Scientist: The target is a PqqD family protein from Bacteroidaceae: MKIKNGFTLHQIGDEHIIMHNGTGNVDFSNIISLNPTATRLWQHVEGTDFNTDTLTDFLTENYEVDAKTAKRDAEQLIKNWLEAGIIE

The starting antibody Fv, numbered sequentially along each chain, is: VH: QVQLVQSGAEVKKPGASVKVSCKASGYNFAISVINWMRQAPGQGLEWMGWIFHPLDKSTYADKFQGRVTFTLDTSISTAYMELSRLRSDDTAVYYCARLNRRWLAFDYWGQGTLVTVSS VL: DVVMTQSPLSLPVTLGQPASISCRSSQSVLSDNGKNLLHWYLQKPGQSPQLLIYLASNRYSGVPDRFSGSGSGTDFTLKISRVEAEDVGVYYCMQSLNQRATFGQGTKLEIK

Backbone model:
């Protein structure tokens, strides 16, 4: 899996958002907020090919979470990003 | 409990500027898109443009390009519209409205601010 | 710019009778993802505009079911099945294609 071209991370105060920064026109319908953990996962995989194990390993290495919980959370995040159309 | 509250009525002379505020509450203002409209007495609604802070970007209707400026202060959840070189035909009620990003429609409106430009 | 043309501009209606307002756009307001970016607002006397119908046919929260919207592309209609006294005001259609809104001229609905 990879992040689709044109999606970039922006920091607005304490908030982090993903938006498609296409050819000059803003599409407000594609703006997505990330919590702090999702932000770090995005930064970890941006510009790479990744899978569920990539996210799961990051979670277990950087947080006090067991592998089963980390995998479930990673699967849910991937599902949400696929439904939002930001990964392929 | 989304709410947009605008500053009070203003009376200006031709050639002056006016700055109208729009304070938002009840939602995440930092990624909000605020649109501005006006309505001259007895006339229809006229779109003036929008501001979107995350890209430091505003769009203005052609009629207002060069005379209007939109700004934000996200620390107090407030949008501003400044119209310069006022004329008597700028007398209108000015509205701010929130863009619902899912529908691309204005779901919440401020109460309006009457600006009177007396010649 | 997309020009929105409403008719009629003045609509006197007997209480309890149906009302119909037409809105035409100078070009299609159908978005790339298949949504008609056409919305209806009511401005009651002395009030701010309020959203009635979004995306051509969806009633906004709290809007009575006597209001309905229909149409596609360039031709749209707002219908009120039985006009009530609280329906008095000015009705606007608005398109929002390319995040550049334009309004129709407004239709003033009055009880005669």
């Amino acid at each position: 899996m990879k992040i689709k071209n044109g999606f970039t991370l922006h920091q607005i105060g304490d908030e982090h958002i993903i938006m498609h920064n296409g050819t000059g026109n803003v599409d407000f319908s594609n703006i997505i907020s990330l919590n702090p953990t999702a932000t770090r996962l995005w930064q970890h995989v941006e510009g790479t090919d990744f899978n569920t194990d990539t996210l799961t390993d990051f979670l277990t290495e950087n947080y006090e979470v067991d592998a089963k919980t980390a995998k479930r959370d990673a699967e849910q995040l991937i599902k949400n990003w696929l439904e939002a159309g930001i990964i392929e | 409990q989304v709410q947009l509250v605008q500053s009070g009525a203003e009376v200006k002379k031709p050639g002056a500027s006016v700055k109208v505020s729009c304070k938002a509450s009840g939602y995440n203002f930092a990624i909000s898109v605020i649109n501005w409209m006006r309505q001259a007495p007895g006339q229809g609604l006229e779109w003036m443009g929008w501001i979107f802070h995350p890209l430091d970007k505003s769009t203005y209707a052609d009629k207002f390009q060069g005379r209007v400026t939109f700004t934000l202060d996200t620390s107090i959840s407030t949008a501003y519209m400044e119209l310069s070189r006022l004329r008597s035909d700028d007398t209108a009620v000015y509205y701010c409205a929130r863009l619902n990003r899912r529908w691309l429609a204005f779901d919440y409106w401020g109460q309006g601010t009457l600006v009177t430009v007396s010649s | 710019d997309v020009v929105m043309t409403q008719s009629p501009l003045s609509l006197p209606v007997t209480l309890g009778q149906p009302a119909s307002i037409s809105c035409r756009s100078s070009q299609s307001v159908l978005s790339d993802n298949g949504k008609n970016l056409l919305h209806w607002y009511l401005q009651k006397p002395g009030q701010s505009p309020q959203l009635l119908i979004y995306l051509a046919s969806n009633r906004y929260s709290g809007v009575p079911d006597r209001f309905s919207g229909s149409g596609s592309g360039t031709d749209f209609t707002l219908k009120i099945s039985r006009v009530e006294a609280e329906d008095v005001g000015v009705y606007y259609c608005m398109q929002s294609l390319n995040q550049r809104a334009t309004f129709g001229q407004g239709t003033k609905l009055e009880i005669k």

All structures and binding effects here are predicted by a model, not measured in a laboratory.

Does heavy I31→V with heavy R101→S give a gain in affinity?

Colleague: The start has no reliable pose, so neither residue has assignable contacts. No, predicted affinity falls. The variant's placement is also uncertain, leaving the drop unexplained, and the start remains the parent sequence.

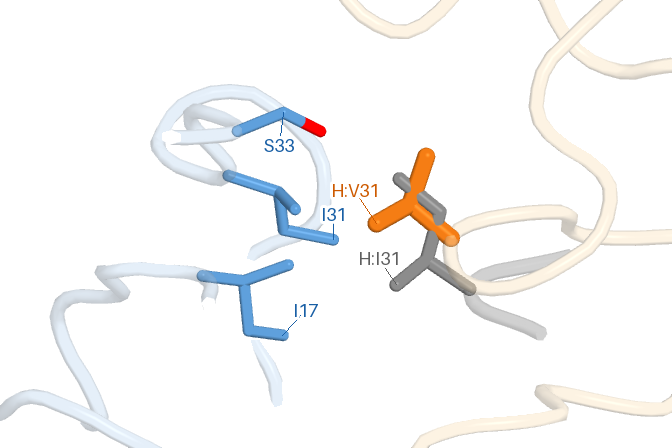
Heavy I31→V, with the old side chain gray, the new one orange and target I17, I31 and S33 blue. These views use one predicted model apiece and draw its polar contacts as dashes; the text counts only contacts that most of the models share.

Scientist: Would heavy A30→L bind less well than the parent sequence?

Colleague: The alanine's contacts are likewise unknown. No, it is predicted to bind far better. Leucine rests against target I12, so a larger hydrophobic side chain probably helps seat the first heavy loop. This becomes the parent sequence.

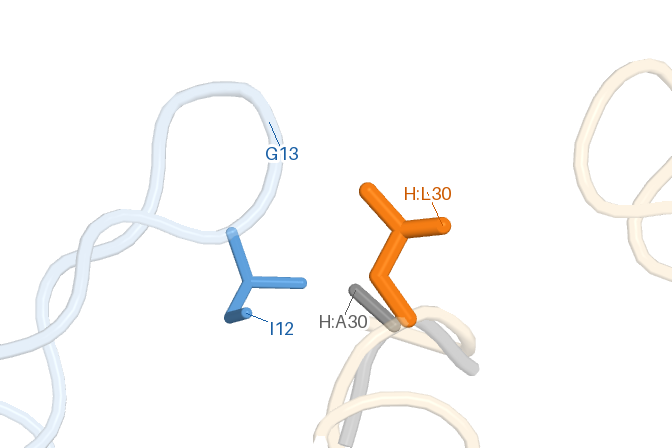
Heavy A30→L with target I12 and G13.

Scientist: Which way does binding move with heavy H53→L and heavy L99→D?

Colleague: Heavy H53 grazes target I12, and heavy L99 lies against target F28. Predicted binding moves sharply downward, so neither is kept. The new leucine finds no stable partner, aspartate still meets target F28, and other contacts shift. A charge against that aromatic ring may be costly, but the two effects cannot be separated.

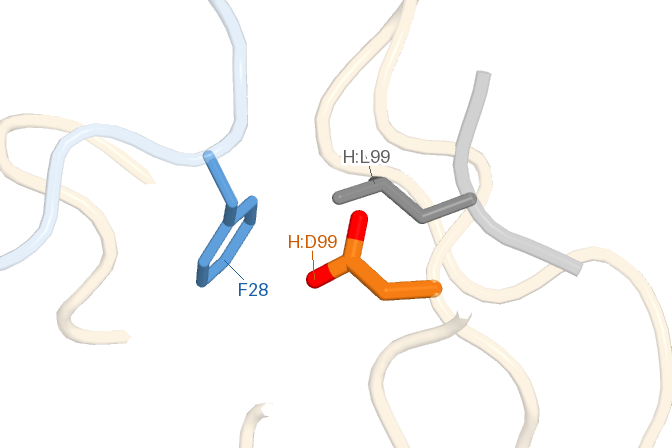
Heavy L99→D with target F28.

Scientist: How does heavy N28→A with light Q99→D rank against the parent sequence?

Colleague: Heavy N28 touches and hydrogen-bonds to target E15, while light Q99 contacts target F28. The design ranks higher in predicted binding, and both substitutions carry forward. Alanine still touches target E15. Aspartate meets target N25 and hydrogen-bonds to the backbone of target V26, which may outweigh the lost bond, though either substitution could be responsible.

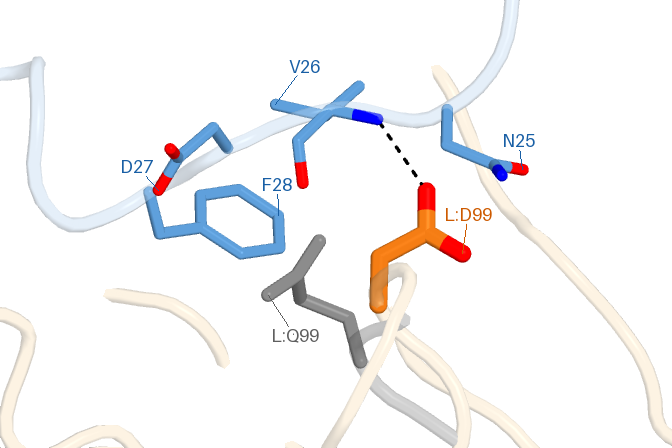
Light Q99→D with target N25, V26, D27 and F28.

Scientist: What is the outcome of heavy V33→I with light D99→L?

Colleague: Heavy V33 sits against target F28, and light D99 has those contacts with target N25 and V26. Modelled binding is severely impaired, so the parent sequence stays. No dependable pose emerges. Leucine's side chain cannot hydrogen-bond and isoleucine might crowd the ring, but both explanations are conjecture.

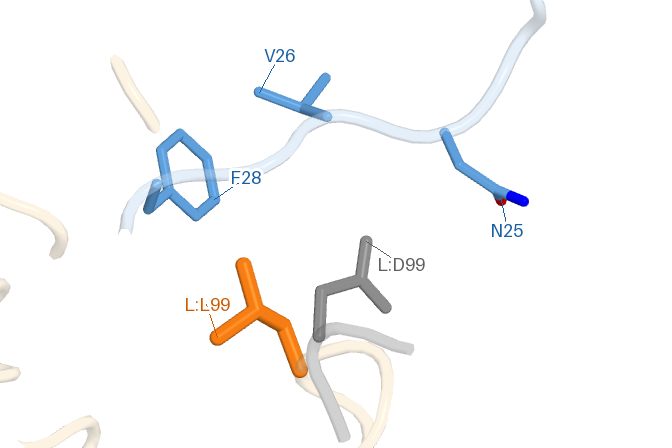
Light D99→L with target N25, V26 and F28.

Scientist: Do heavy P54→M and heavy R101→Y raise affinity?

Colleague: The proline nestles against target I12, I17 and M19. The arginine lies along target F28 and I31, hydrogen-bonding to the latter's backbone. No, predicted affinity drops steeply, and both are discarded. The model cannot place this antibody reliably, perhaps because two well-fitted sites change at once.

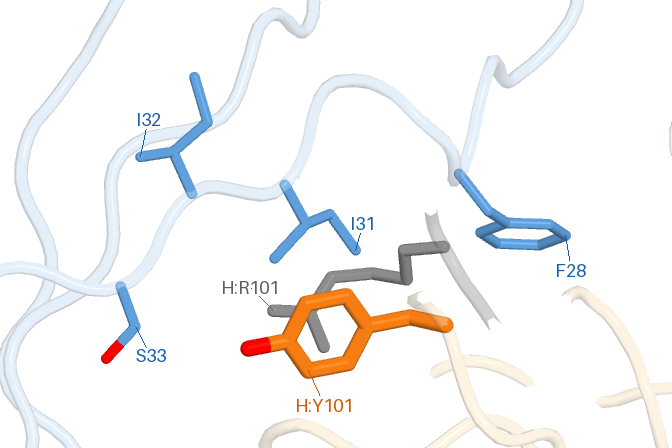
Heavy R101→Y with target F28, I31, I32 and S33.

Scientist: Would heavy L104→Y weaken binding?

Colleague: The leucine contacts target F28 and S29. Yes, predicted binding is much weaker, so leucine stays. Tyrosine touches target F28 and hydrogen-bonds to its backbone, but heavy W50 loses target V26 and heavy R101 loses its backbone bond. The bulkier ring seems to displace its neighbours.

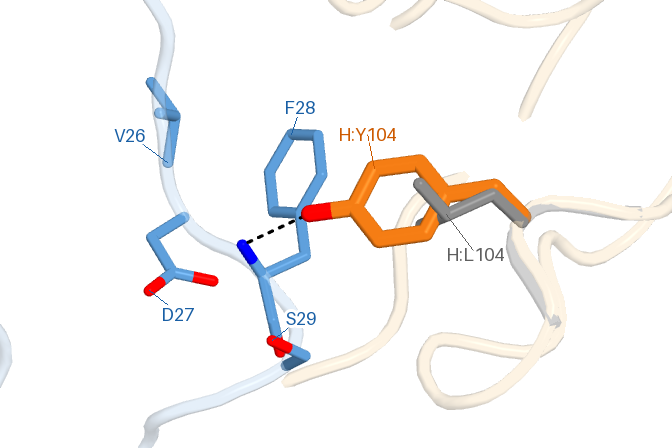
Heavy L104→Y with target V26, D27, F28 and S29, the old binder overlaid on the new pose.

Scientist: In which direction do heavy W50→Q and light N98→H take binding?

Colleague: The tryptophan covers target V26 and F28, whereas the asparagine only brushes target N25. Computed binding goes far downward, and the pair is dropped. There is no trustworthy pose, but losing a broad aromatic surface is a plausible cause.

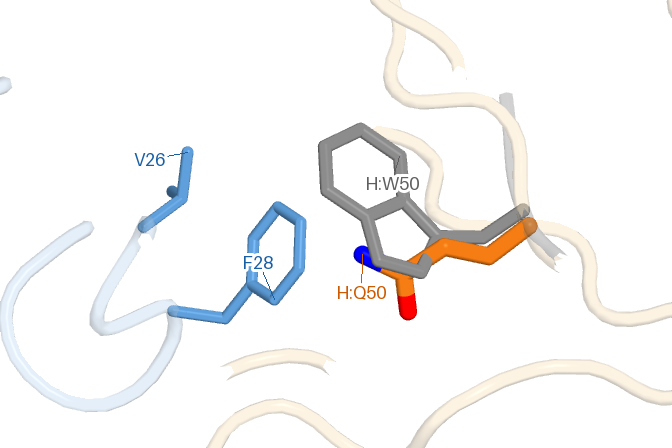
Heavy W50→Q with target V26 and F28, the variant overlaid on the earlier design's pose.

Scientist: Where does heavy L104→F rank?

Colleague: This again replaces the leucine against target F28 and S29. It ranks far below the parent sequence in predicted binding and is not kept. Its pose is uncertain, but with tyrosine also faring badly, ring bulk looks a likelier problem than the hydroxyl.

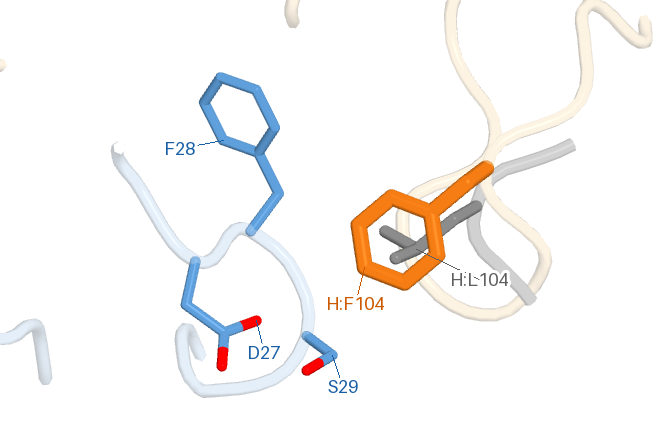
Heavy L104→F with target D27, F28 and S29.

Scientist: How would you characterise light N98→H alone?

Colleague: The asparagine just reaches target N25. Predicted binding is essentially unchanged, and the parent sequence stands. Histidine makes the same marginal contact. That points to heavy W50→Q as the main cause of the earlier pair's loss.

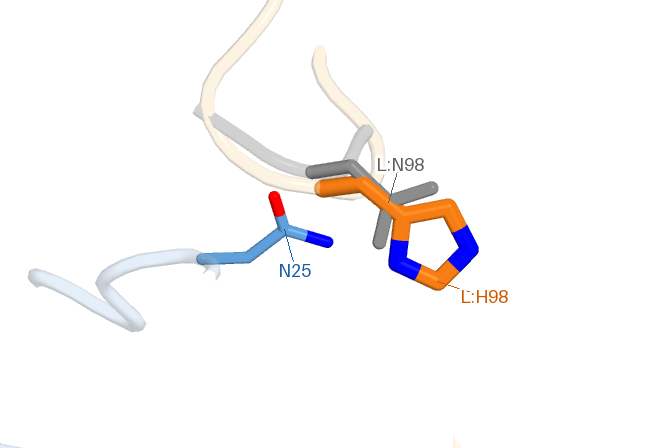
Light N98→H with target N25.

Scientist: Is there an affinity gain from heavy H53→M with heavy R101→F?

Colleague: The histidine skims target I12, and the arginine holds target F28 and I31. No, expected affinity is greatly reduced, so neither stays. Methionine has no lasting contact. Phenylalanine keeps both of arginine's partners but loses the backbone hydrogen bond, and contacts in the second heavy loop rearrange. Packing alone may be insufficient at heavy 101, though methionine could contribute.

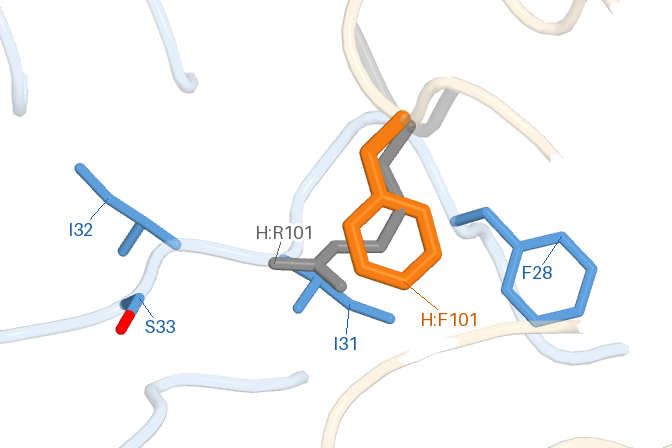
Heavy R101→F with target F28, I31, I32 and S33.

Scientist: Would heavy A28→E bind less well than the parent sequence?

Colleague: The alanine rests on target E15. Yes, far less well in the prediction, so alanine remains. Glutamate makes no stable contact, heavy I31 loses target E15, and the third heavy loop loses contacts too. Repulsion between the two glutamates probably shifts the antibody.

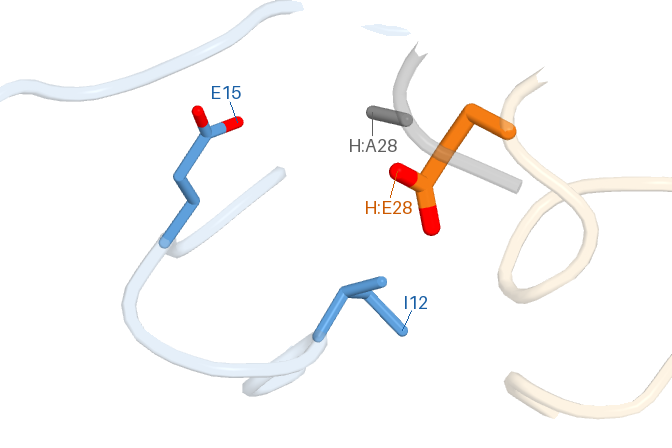
Heavy A28→E with target I12 and E15.

Scientist: Which way does binding go with heavy V33→A and light N33→K?

Colleague: The valine contacts target F28, and the asparagine scarcely reaches target S29 and N30. Predicted binding goes upward, making this the parent sequence. Alanine retains target F28. Lysine hydrogen-bonds to target S29 and the backbones of target S29 and A84, also resting against A84. Its reach plausibly helps, even though light D32 now lies near the like-charged target D27, but neither substitution is isolated.

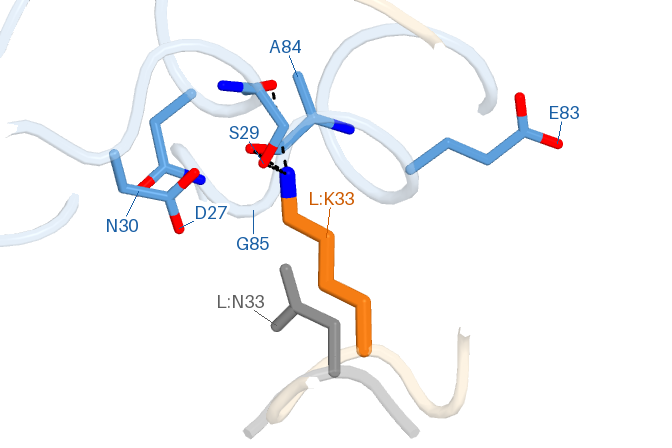
Light N33→K with target D27, S29, N30, E83, A84 and G85.

Scientist: How should heavy R101→E with light N98→S be ranked?

Colleague: The arginine still engages target F28 and I31, and the asparagine grazes target N25. Predicted binding is far below the parent sequence, which stays. Glutamate hardly reaches target F28, serine has no steady partner, and light K33 loses its bond to target A84. Since light 98 appears peripheral, losing arginine is the likelier cause.

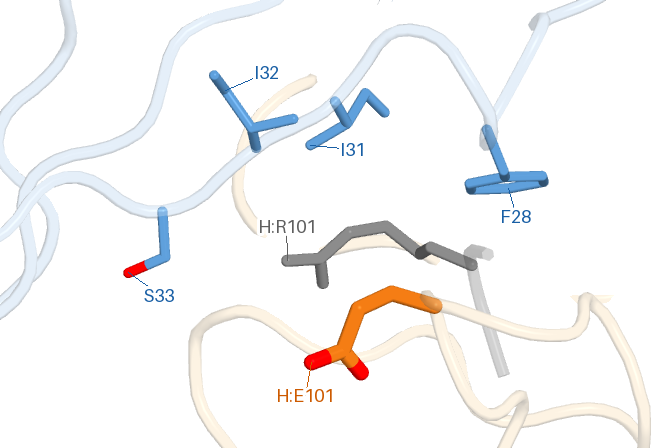
Heavy R101→E with target F28, I31, I32 and S33.

Scientist: What happens to binding with heavy W50→L and heavy R101→A?

Colleague: The tryptophan spans target V26 and F28, and the arginine spans target F28 and I31. Modelled binding is heavily impaired, and neither is retained. Leucine keeps only target F28, alanine makes no consistent contact, and light K33 and D99 each lose a backbone bond. Both smaller side chains probably leave the hydrophobic patch less covered.

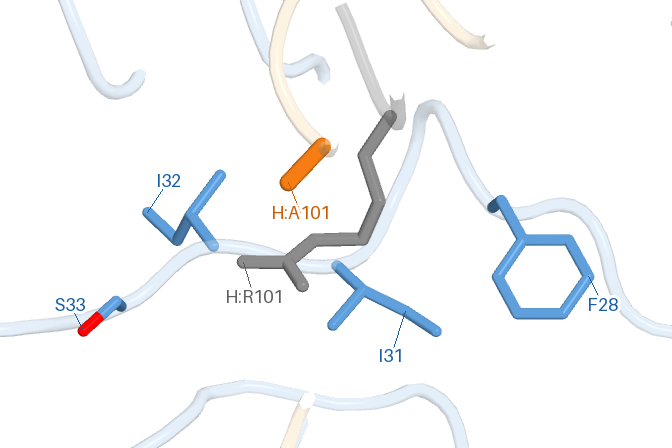
Heavy R101→A with target F28, I31, I32 and S33.

Scientist: Which design is best overall?

Colleague: The one carrying heavy N28→A, A30→L and V33→A with light N33→K and Q99→D. It has a confidently modelled interface and far better predicted binding than the start: VH: QVQLVQSGAEVKKPGASVKVSCKASGYAFLISAINWMRQAPGQGLEWMGWIFHPLDKSTYADKFQGRVTFTLDTSISTAYMELSRLRSDDTAVYYCARLNRRWLAFDYWGQGTLVTVSS VL: DVVMTQSPLSLPVTLGQPASISCRSSQSVLSDKGKNLLHWYLQKPGQSPQLLIYLASNRYSGVPDRFSGSGSGTDFTLKISRVEAEDVGVYYCMQSLNDRATFGQGTKLEIK

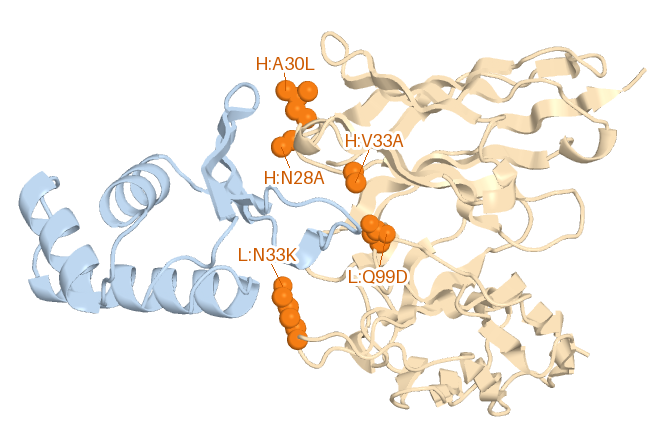
The final complex, with the target pale blue, the binder pale orange and side chains that differ from the start as orange spheres.

Scientist: What does this target want from a binder?

Colleague: The predictions favor a snug, largely hydrophobic enclosure for target F28, formed by heavy A33, W50, F52, L99, R101 and L104. Within it, heavy 50 seems to need a broad ring, heavy 104 suits leucine, and heavy 101 suits arginine, which both packs and donates a hydrogen bond.

Nonpolar heavy I31, P54 and L55 together cover target I12, I17, M19 and V26. Leucine is also favored at heavy 30, although its contact with target I12 is not evident in the final interface. Polar side chains reach the target's backbone: heavy K57 at target G24, light D99 at target V26, and light K33 at target S29 and A84.

The predictions disfavor aromatic rings at heavy 104 and a negative charge at heavy 28, beside target E15. Less certainly, because the evidence comes from paired substitutions, they argue against replacing heavy R101 or P54, putting a charge at heavy 99, or making light 99 hydrophobic.